# Designing a minibinder against Spag6

Target, Spag6 protein from Suessiales (possibly a single domain): MCGNGSFCYVRQAYLQDFIRRWDLDDSVASQLRALNRAQLSEVMTCNIAQARNPSAMVKSRIRSVLARPSQAEFSAHQQTVEEYLARYNVDEAAQAEMRSAAPEVQLRVMEQELSNCRNPSAVLSSRIREISRGSR

Starting binder, 65 residues: SWSARTRRRRLRLFRKFSPTYAIYMYRAIKESASEEEARRYKEVIREVFEEKGEPEAIEELERIS

Modelled complex:
Amino acid sequence: MCGNGSFCYVRQAYLQDFIRRWDLDDSVASQLRALNRAQLSEVMTCNIAQARNPSAMVKSRIRSVLARPSQAEFSAHQQTVEEYLARYNVDEAAQAEMRSAAPEVQLRVMEQELSNCRNPSAVLSSRIREISRGSR
Amino acid sequence: SWSARTRRRRLRLFRKFSPTYAIYMYRAIKESASEEEARRYKEVIREVFEEKGEPEAIEELERIS
Repeated sequence: MCGNGSFCYVRQAYLQDFIRRWDLDDSVASQLRALNRAQLSEVMTCNIAQARNPSAMVKSRIRSVLARPSQAEFSAHQQTVEEYLARYNVDEAAQAEMRSAAPEVQLRVMEQELSNCRNPSAVLSSRIREISRGSR
Repeated sequence: SWSARTRRRRLRLFRKFSPTYAIYMYRAIKESASEEEARRYKEVIREVFEEKGEPEAIEELERIS
């Protein structure tokens, strides 16, 4: 949402300059104009100068941004993480390590139950490090 | 290594997620995990989408190279 009419005009001019600068096709240009401020900012920060096909790169970036989950869906993920940590009574250091891990690392860690572990905190910590190390 | 137990746990987790979030997670996994591991996640997510009757989500999933 535009908080200031002058800000909206500056964004429109900046977007039109971006479209013209990279010779983006009409389909991509239409899609860019439909994005909200946060989505547009994320698309426009891609490394387009090194793209073989700027329109294809921008289109791919738009698909990624539109597929981004809602805040409610992120909250549901974080609630799942908190339930997992509470279920297995891990110590504060392990909890902090889990909360700071990337969401895909958190997911891959949660695939493994910690039932029947003598030291669930140590096992959790070890798995986070292993998965983070292999996530090239 | 891949096991039936791991597969069942992945199915249980991905059943909790919306199709949009599942695809978001797949994109993140694909950039960070091995090609073999990413393929195994894709298979699980496709199965969840089939169970839920999400043909548009399946099409989107298959477009991710």

The target site includes a helical stretch carrying E73, F74 and H77, with P69 in a nearby loop, and another running from P103 through L107 to E111. The binder faces it with three helices. Every structure and outcome here is a computed prediction, untested by experiment. Each round makes substitutions in the binder and compares the variant with the current lead, initially the starting design.

## Round 1

Problem: Is the S32G variant predicted to bind more tightly or more loosely?

Solution: Neither; predicted affinity is about the same, and the lead stays. S32, in helix 2, rests against target S135 and makes a backbone hydrogen bond with R136. Glycine only grazes target R108 and G134, so the serine's contacts appear dispensable.

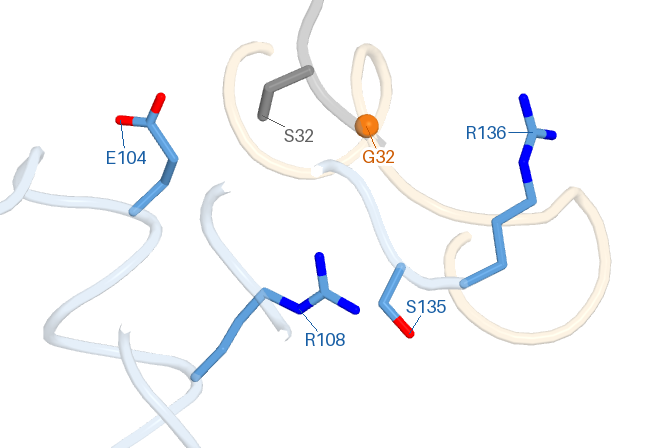
S32G near target E104, R108, S135 and R136, with the old side chain gray, the new one orange and target residues blue. Each close-up shows one of several predicted models, with close polar atoms joined by dashes; only those that persist from model to model count as bonds in the text.

## Round 2

Problem: Do T20S and Y21K sacrifice predicted binding strength?

Solution: Yes, severely. In helix 2, T20 only brushes target A67 and E73, but Y21 lies against P69, E73, F74 and H77 and hydrogen-bonds to H77. The variant cannot be placed reliably on the target. Trading that ring for a flexible, charged chain is the likelier cause, though the substitutions are not separated.

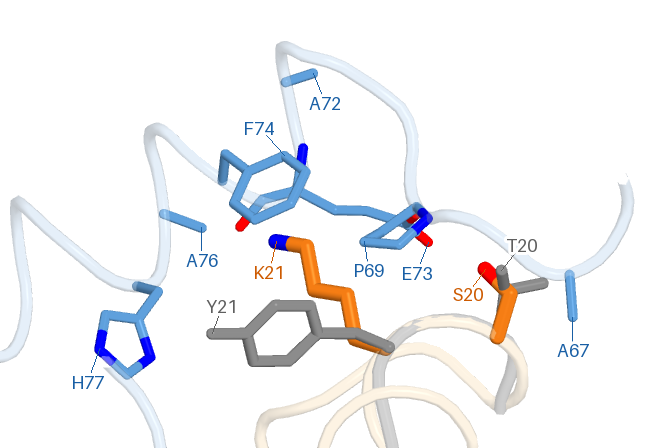
T20S and Y21K laid onto the earlier pose, near target P69, E73, F74 and H77.

## Round 3

Problem: Does M25Q enhance binding in the model?

Solution: No, it reduces predicted binding. M25, in helix 2, nestles against target P103, E104 and L107. Glutamine still reaches P103 and L107 and adds a hydrogen bond to the E104 backbone. That bond probably fails to repay the cost of stripping water from an amide beside nonpolar side chains.

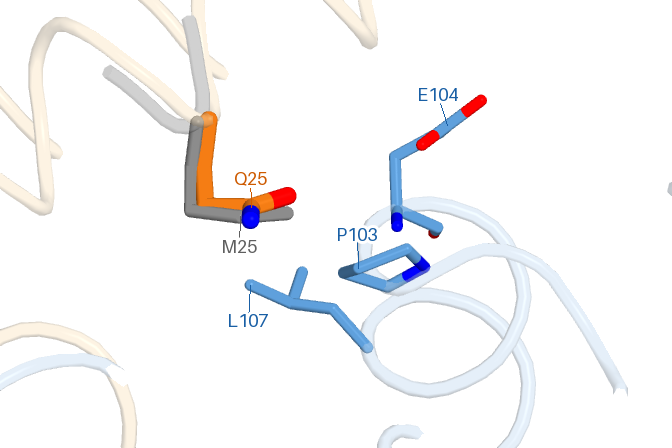
M25Q beside target P103, E104 and L107.

## Round 4

Problem: Would T6I be expected to help or hurt the interaction?

Solution: Help, and this variant becomes the current lead. T6, in helix 1, hardly reaches target E111, whereas isoleucine sits against it, although binder Y41 loses contact with target R108. Glutamate has a nonpolar stem, which the larger hydrocarbon side chain plausibly covers better.

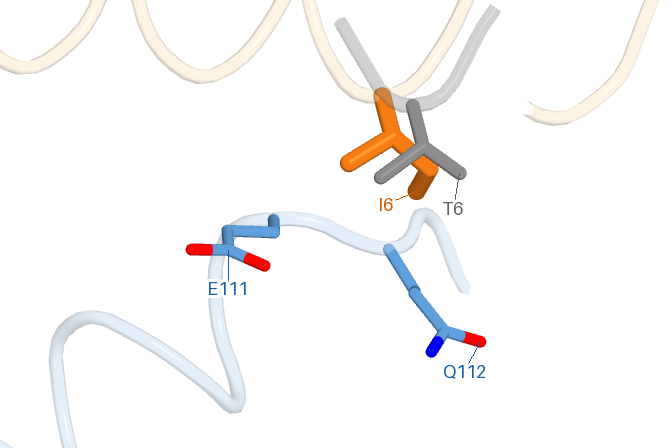
T6I beside target E111 and Q112.

## Round 5

Problem: With S18H and Y21L, is modelled binding tighter or looser?

Solution: Much looser. Loop residue S18 hydrogen-bonds to target E73, next to where Y21 meets F74 and H77. With both replaced, no dependable binding arrangement emerges. Histidine may be too bulky for the serine's place, and leucine lacks a flat ring; either could be responsible.

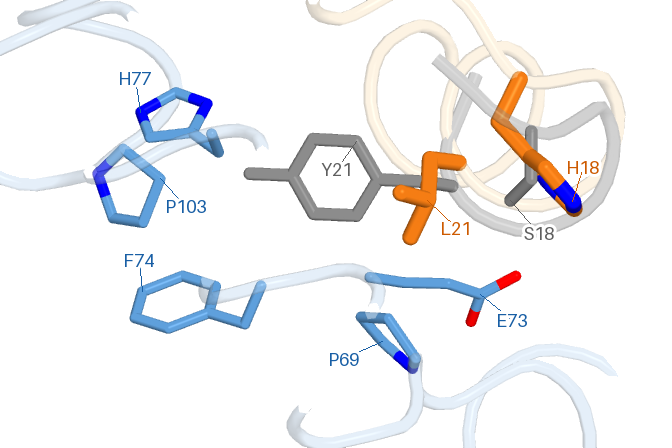
S18H and Y21L laid onto the earlier pose, near target P69, E73, F74 and H77.

## Round 6

Problem: Do I6T and M25I give up any predicted strength?

Solution: Yes, they do. Threonine at position 6 again scarcely reaches target E111. I25 keeps methionine's contacts with target P103, E104 and L107, while binder T20 and Y24 gain contacts with target E73 and R68. Undoing round 4 could account for the loss, so isoleucine's own effect at 25 remains uncertain.

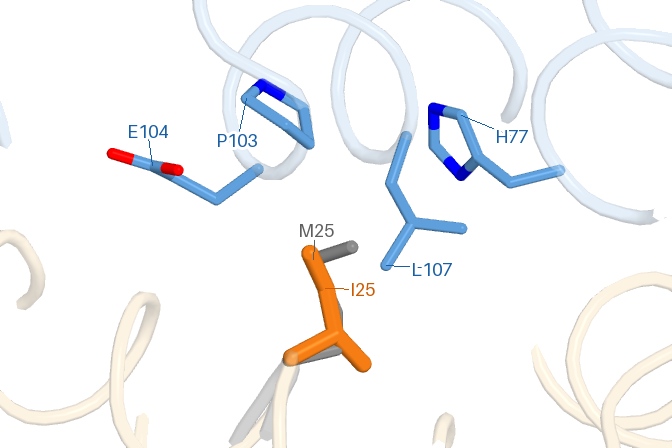
M25I near target H77, P103, E104 and L107.

## Round 7

Problem: Do R9F and F17L enhance predicted binding?

Solution: No, they reduce it. R9, in helix 1, forms a salt bridge with target E113; phenylalanine forfeits this and leans on M110 and E111. In the loop, F17 spans target H77 and L107, but leucine reaches only H77. Binder L13 also loses target M110 and E111. Both the missing charge and the thinner nonpolar cover may matter.

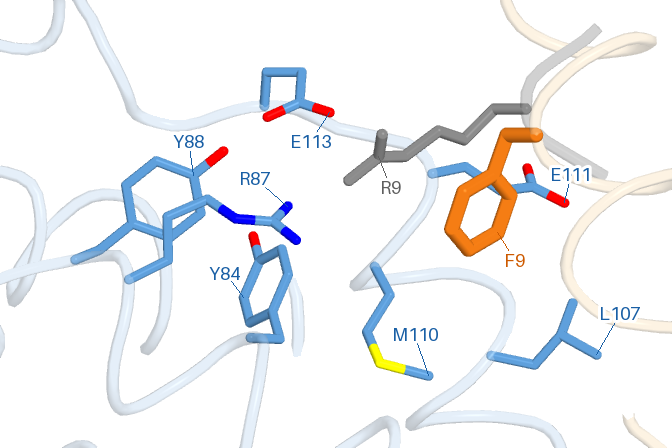
R9F near target L107, M110, E111 and E113.

## Round 8

Problem: Would R10D and A33T help or hurt the modelled interaction?

Solution: Hurt, and greatly. R10, in helix 1, forms a salt bridge with target E111, and aspartate puts a negative charge beside that same glutamate. The binder shifts, and its L13 loses target L107, M110 and E111. Loop position 33 is marginal with either side chain, making repulsion the more probable explanation.

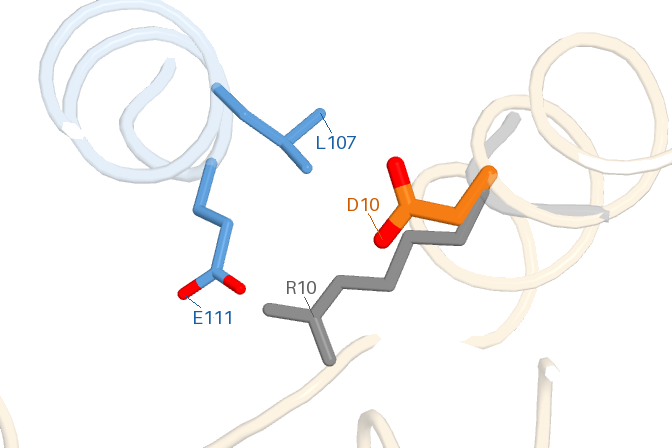
R10D near target L107 and E111, with the old binder laid onto the new pose.

## Round 9

Problem: Should L13A and A28V make a tighter or a looser binder?

Solution: A far looser one, by prediction, with no trustworthy placement on the target. L13, in helix 1, covers target L107, M110 and E111, and alanine would probably leave a gap. A28, in helix 2, touches target E104; valine is less comfortable in helices and may add to the loss.

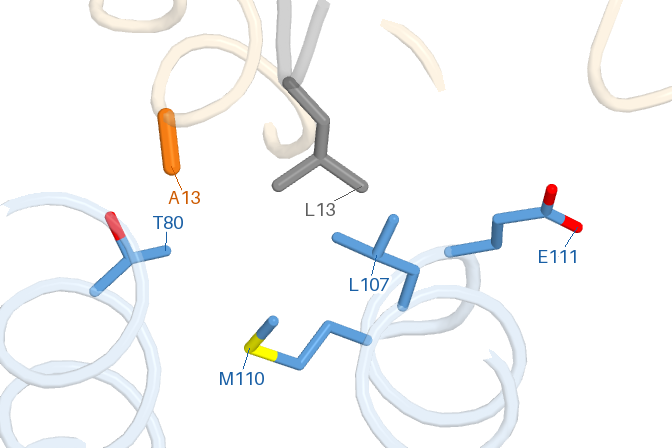
L13A near target T80, L107, M110 and E111.

## Round 10

Problem: Do A28L and S32G sacrifice predicted binding strength?

Solution: No, strength improves, and the pair enters the current lead. Leucine, like alanine, contacts target E104, but offers more nonpolar surface and suits a helix. Position 32 stays peripheral, while binder K16 and T20 gain contacts with target T80 and E73. Because S32G was neutral in round 1, leucine is the likelier contributor, though it is never tried alone.

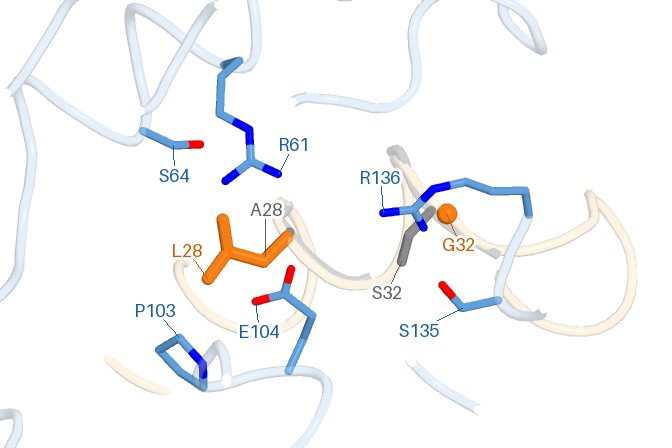
A28L and S32G near target P103, E104, S135 and R136, with the old binder laid onto the new pose.

## Round 11

Problem: Do Y21N and G32N enhance binding in the model?

Solution: No, predicted binding falls sharply, and the complex can no longer be modelled with confidence. Asparagine can hydrogen-bond, but is probably too small to cover target P69, F74 and H77 as Y21 does. G32 only skims target S135 and R136. As in rounds 2 and 5, suspicion falls on the lost ring, with a second substitution clouding the comparison.

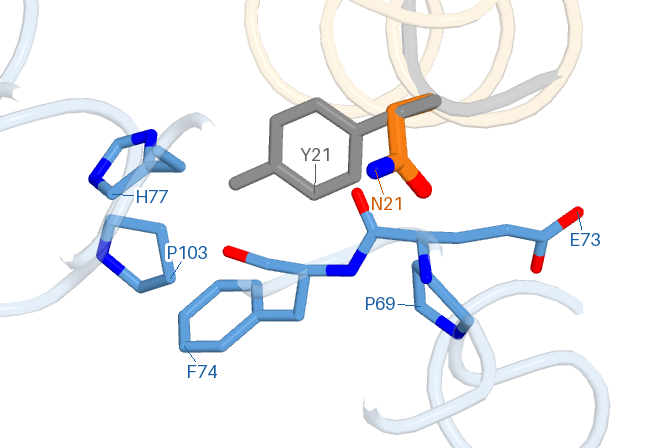
Y21N laid onto the earlier pose, near target P69, E73, F74 and H77.

## Round 12

Problem: Would I6K and R10H be expected to help or hurt?

Solution: Hurt, by a wide margin. K6 gains a salt bridge with target E111, while H10, shorter than arginine and mostly uncharged, loses one. Binder L13 slips off E111, and binder E37 pairs with target R108 but approaches the like-charged E111. Apparently a bridge from position 6 cannot replace the combination of I6 and R10.

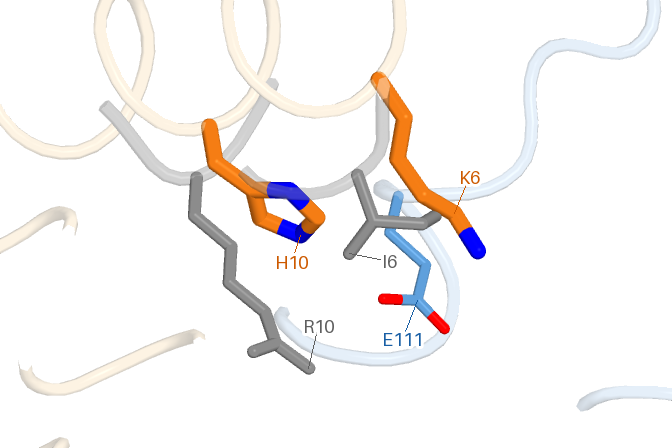
I6K and R10H around target E111.

## Round 13

Problem: Is the variant with L13V and F17N a tighter or a looser binder in the model?

Solution: Considerably looser. Valine keeps target L107 but no longer reaches M110 or E111. Asparagine holds no lasting contact where F17 met target H77 and L107, and binder K16 loses target T80. Together the shorter side chains probably leave the surface around L107 poorly covered.

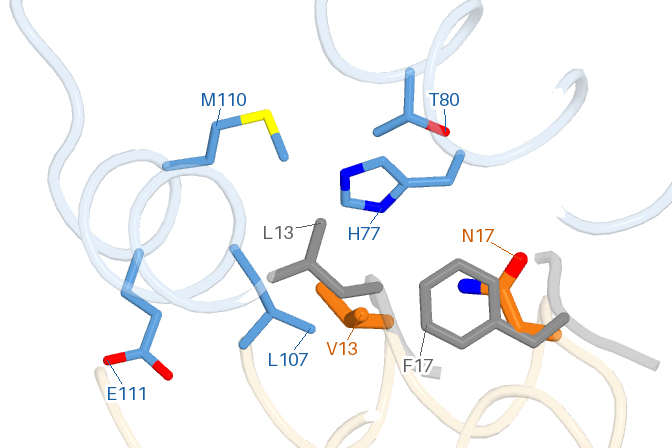
L13V and F17N near target H77, T80, L107, M110 and E111.

## Round 14

Problem: Do Y21F and A33V cost predicted binding strength?

Solution: No, strength improves, and both pass into the current lead. Phenylalanine gives up the hydrogen bond to target H77 but keeps contact with P69, F74 and H77 and adds E73. V33 lightly brushes target R108 and R136, where alanine made no lasting contact. Binder K16 loses target T80 and its salt bridge to E83, and F17 loses target H77. The contacts do not clearly explain the gain, and neither substitution can claim it alone, but the ring at 21 appears to matter more than its hydroxyl.

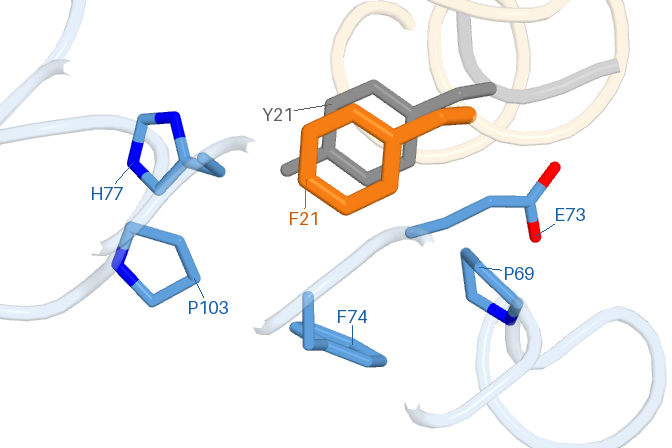
Y21F among target P69, E73, F74, H77 and P103.

## Round 15

Problem: Does F14D enhance predicted binding?

Solution: No, it reduces it drastically. F14, in helix 1, rests on target L107; with aspartate there, the model finds no convincing complex. This single substitution puts a charge against a nonpolar side chain, which is probably costly, and may also disturb the binder's own core.

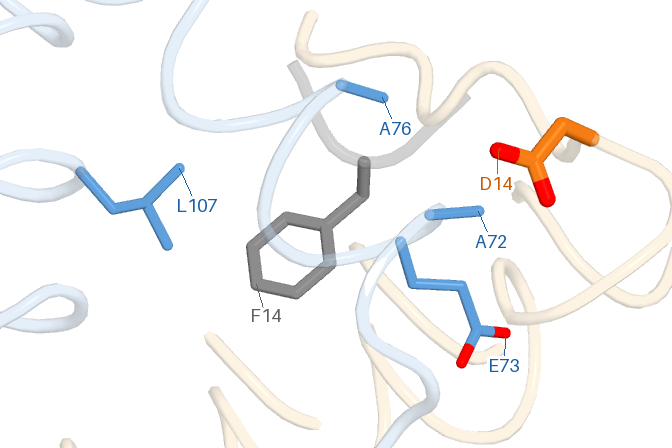
F14D laid onto the earlier pose, near target A72, E73, A76 and L107.

## Round 16

Problem: Would W2T and V33Q help or hurt the modelled interaction?

Solution: Hurt. W2, in helix 1, glances off target Q112, and threonine loses even that. Q33 lies against target R108 and hydrogen-bonds to it, where valine only came close. The contacts do not readily explain the decline, though an exposed hydrogen bond competes with water and may add little.

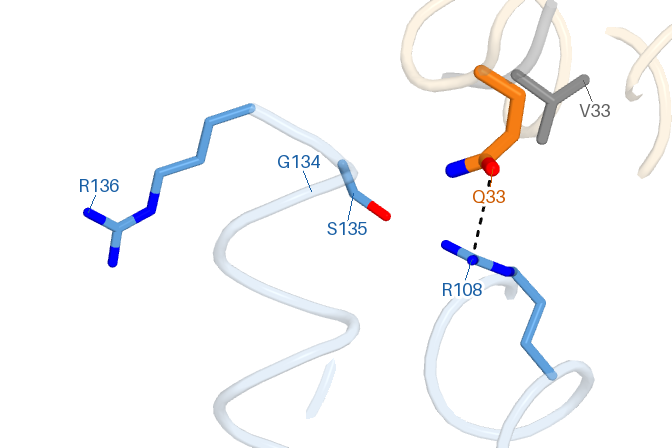
V33Q near target R108, G134, S135 and R136.

## What this target wants

The best design comes from round 14 and carries T6I, Y21F, A28L, S32G and A33V. It is predicted to bind far better than the start, with a confidently modelled interface.

Final sequence: SWSARIRRRRLRLFRKFSPTFAIYMYRLIKEGVSEEEARRYKEVIREVFEEKGEPEAIEELERIS

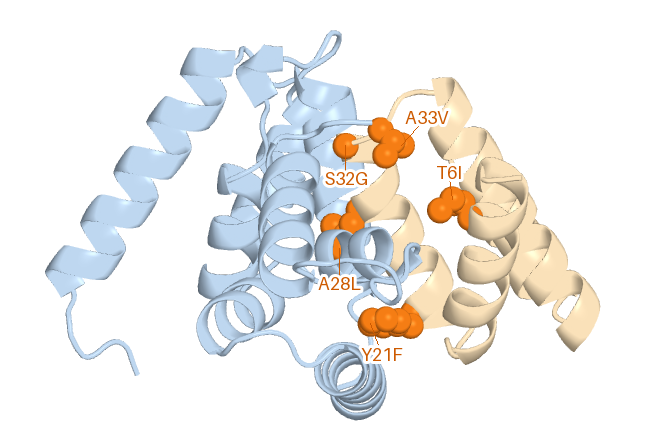
The final complex, with the target pale blue, the binder pale orange and side chains that differ from the start as orange spheres.

The predictions favor substantial nonpolar side chains around target L107, supplied by binder L13, F14, F17 and M25. They also favor an aromatic ring at binder position 21 against target P69, E73, F74 and H77, with no need for a hydroxyl. Binder S18 and Y24 flank this patch, though neither is tested alone.

At the acidic end of the site, the favored arrangement keeps binder R9 and R10 paired with target E113 and E111, with isoleucine at position 6 covering E111. Leucine at 28 appears to suit target E104, while position 32 accepts serine or glycine.

The predictions argue against charged or polar replacements near target L107, an acid facing E111, smaller side chains at binder positions 13 and 17, and losing the ring at 21. Positions 6, 14 and 25 have the firmest support, from single substitutions; most other preferences are inferred from pairs. An added hydrogen bond or salt bridge does not by itself signal better predicted binding.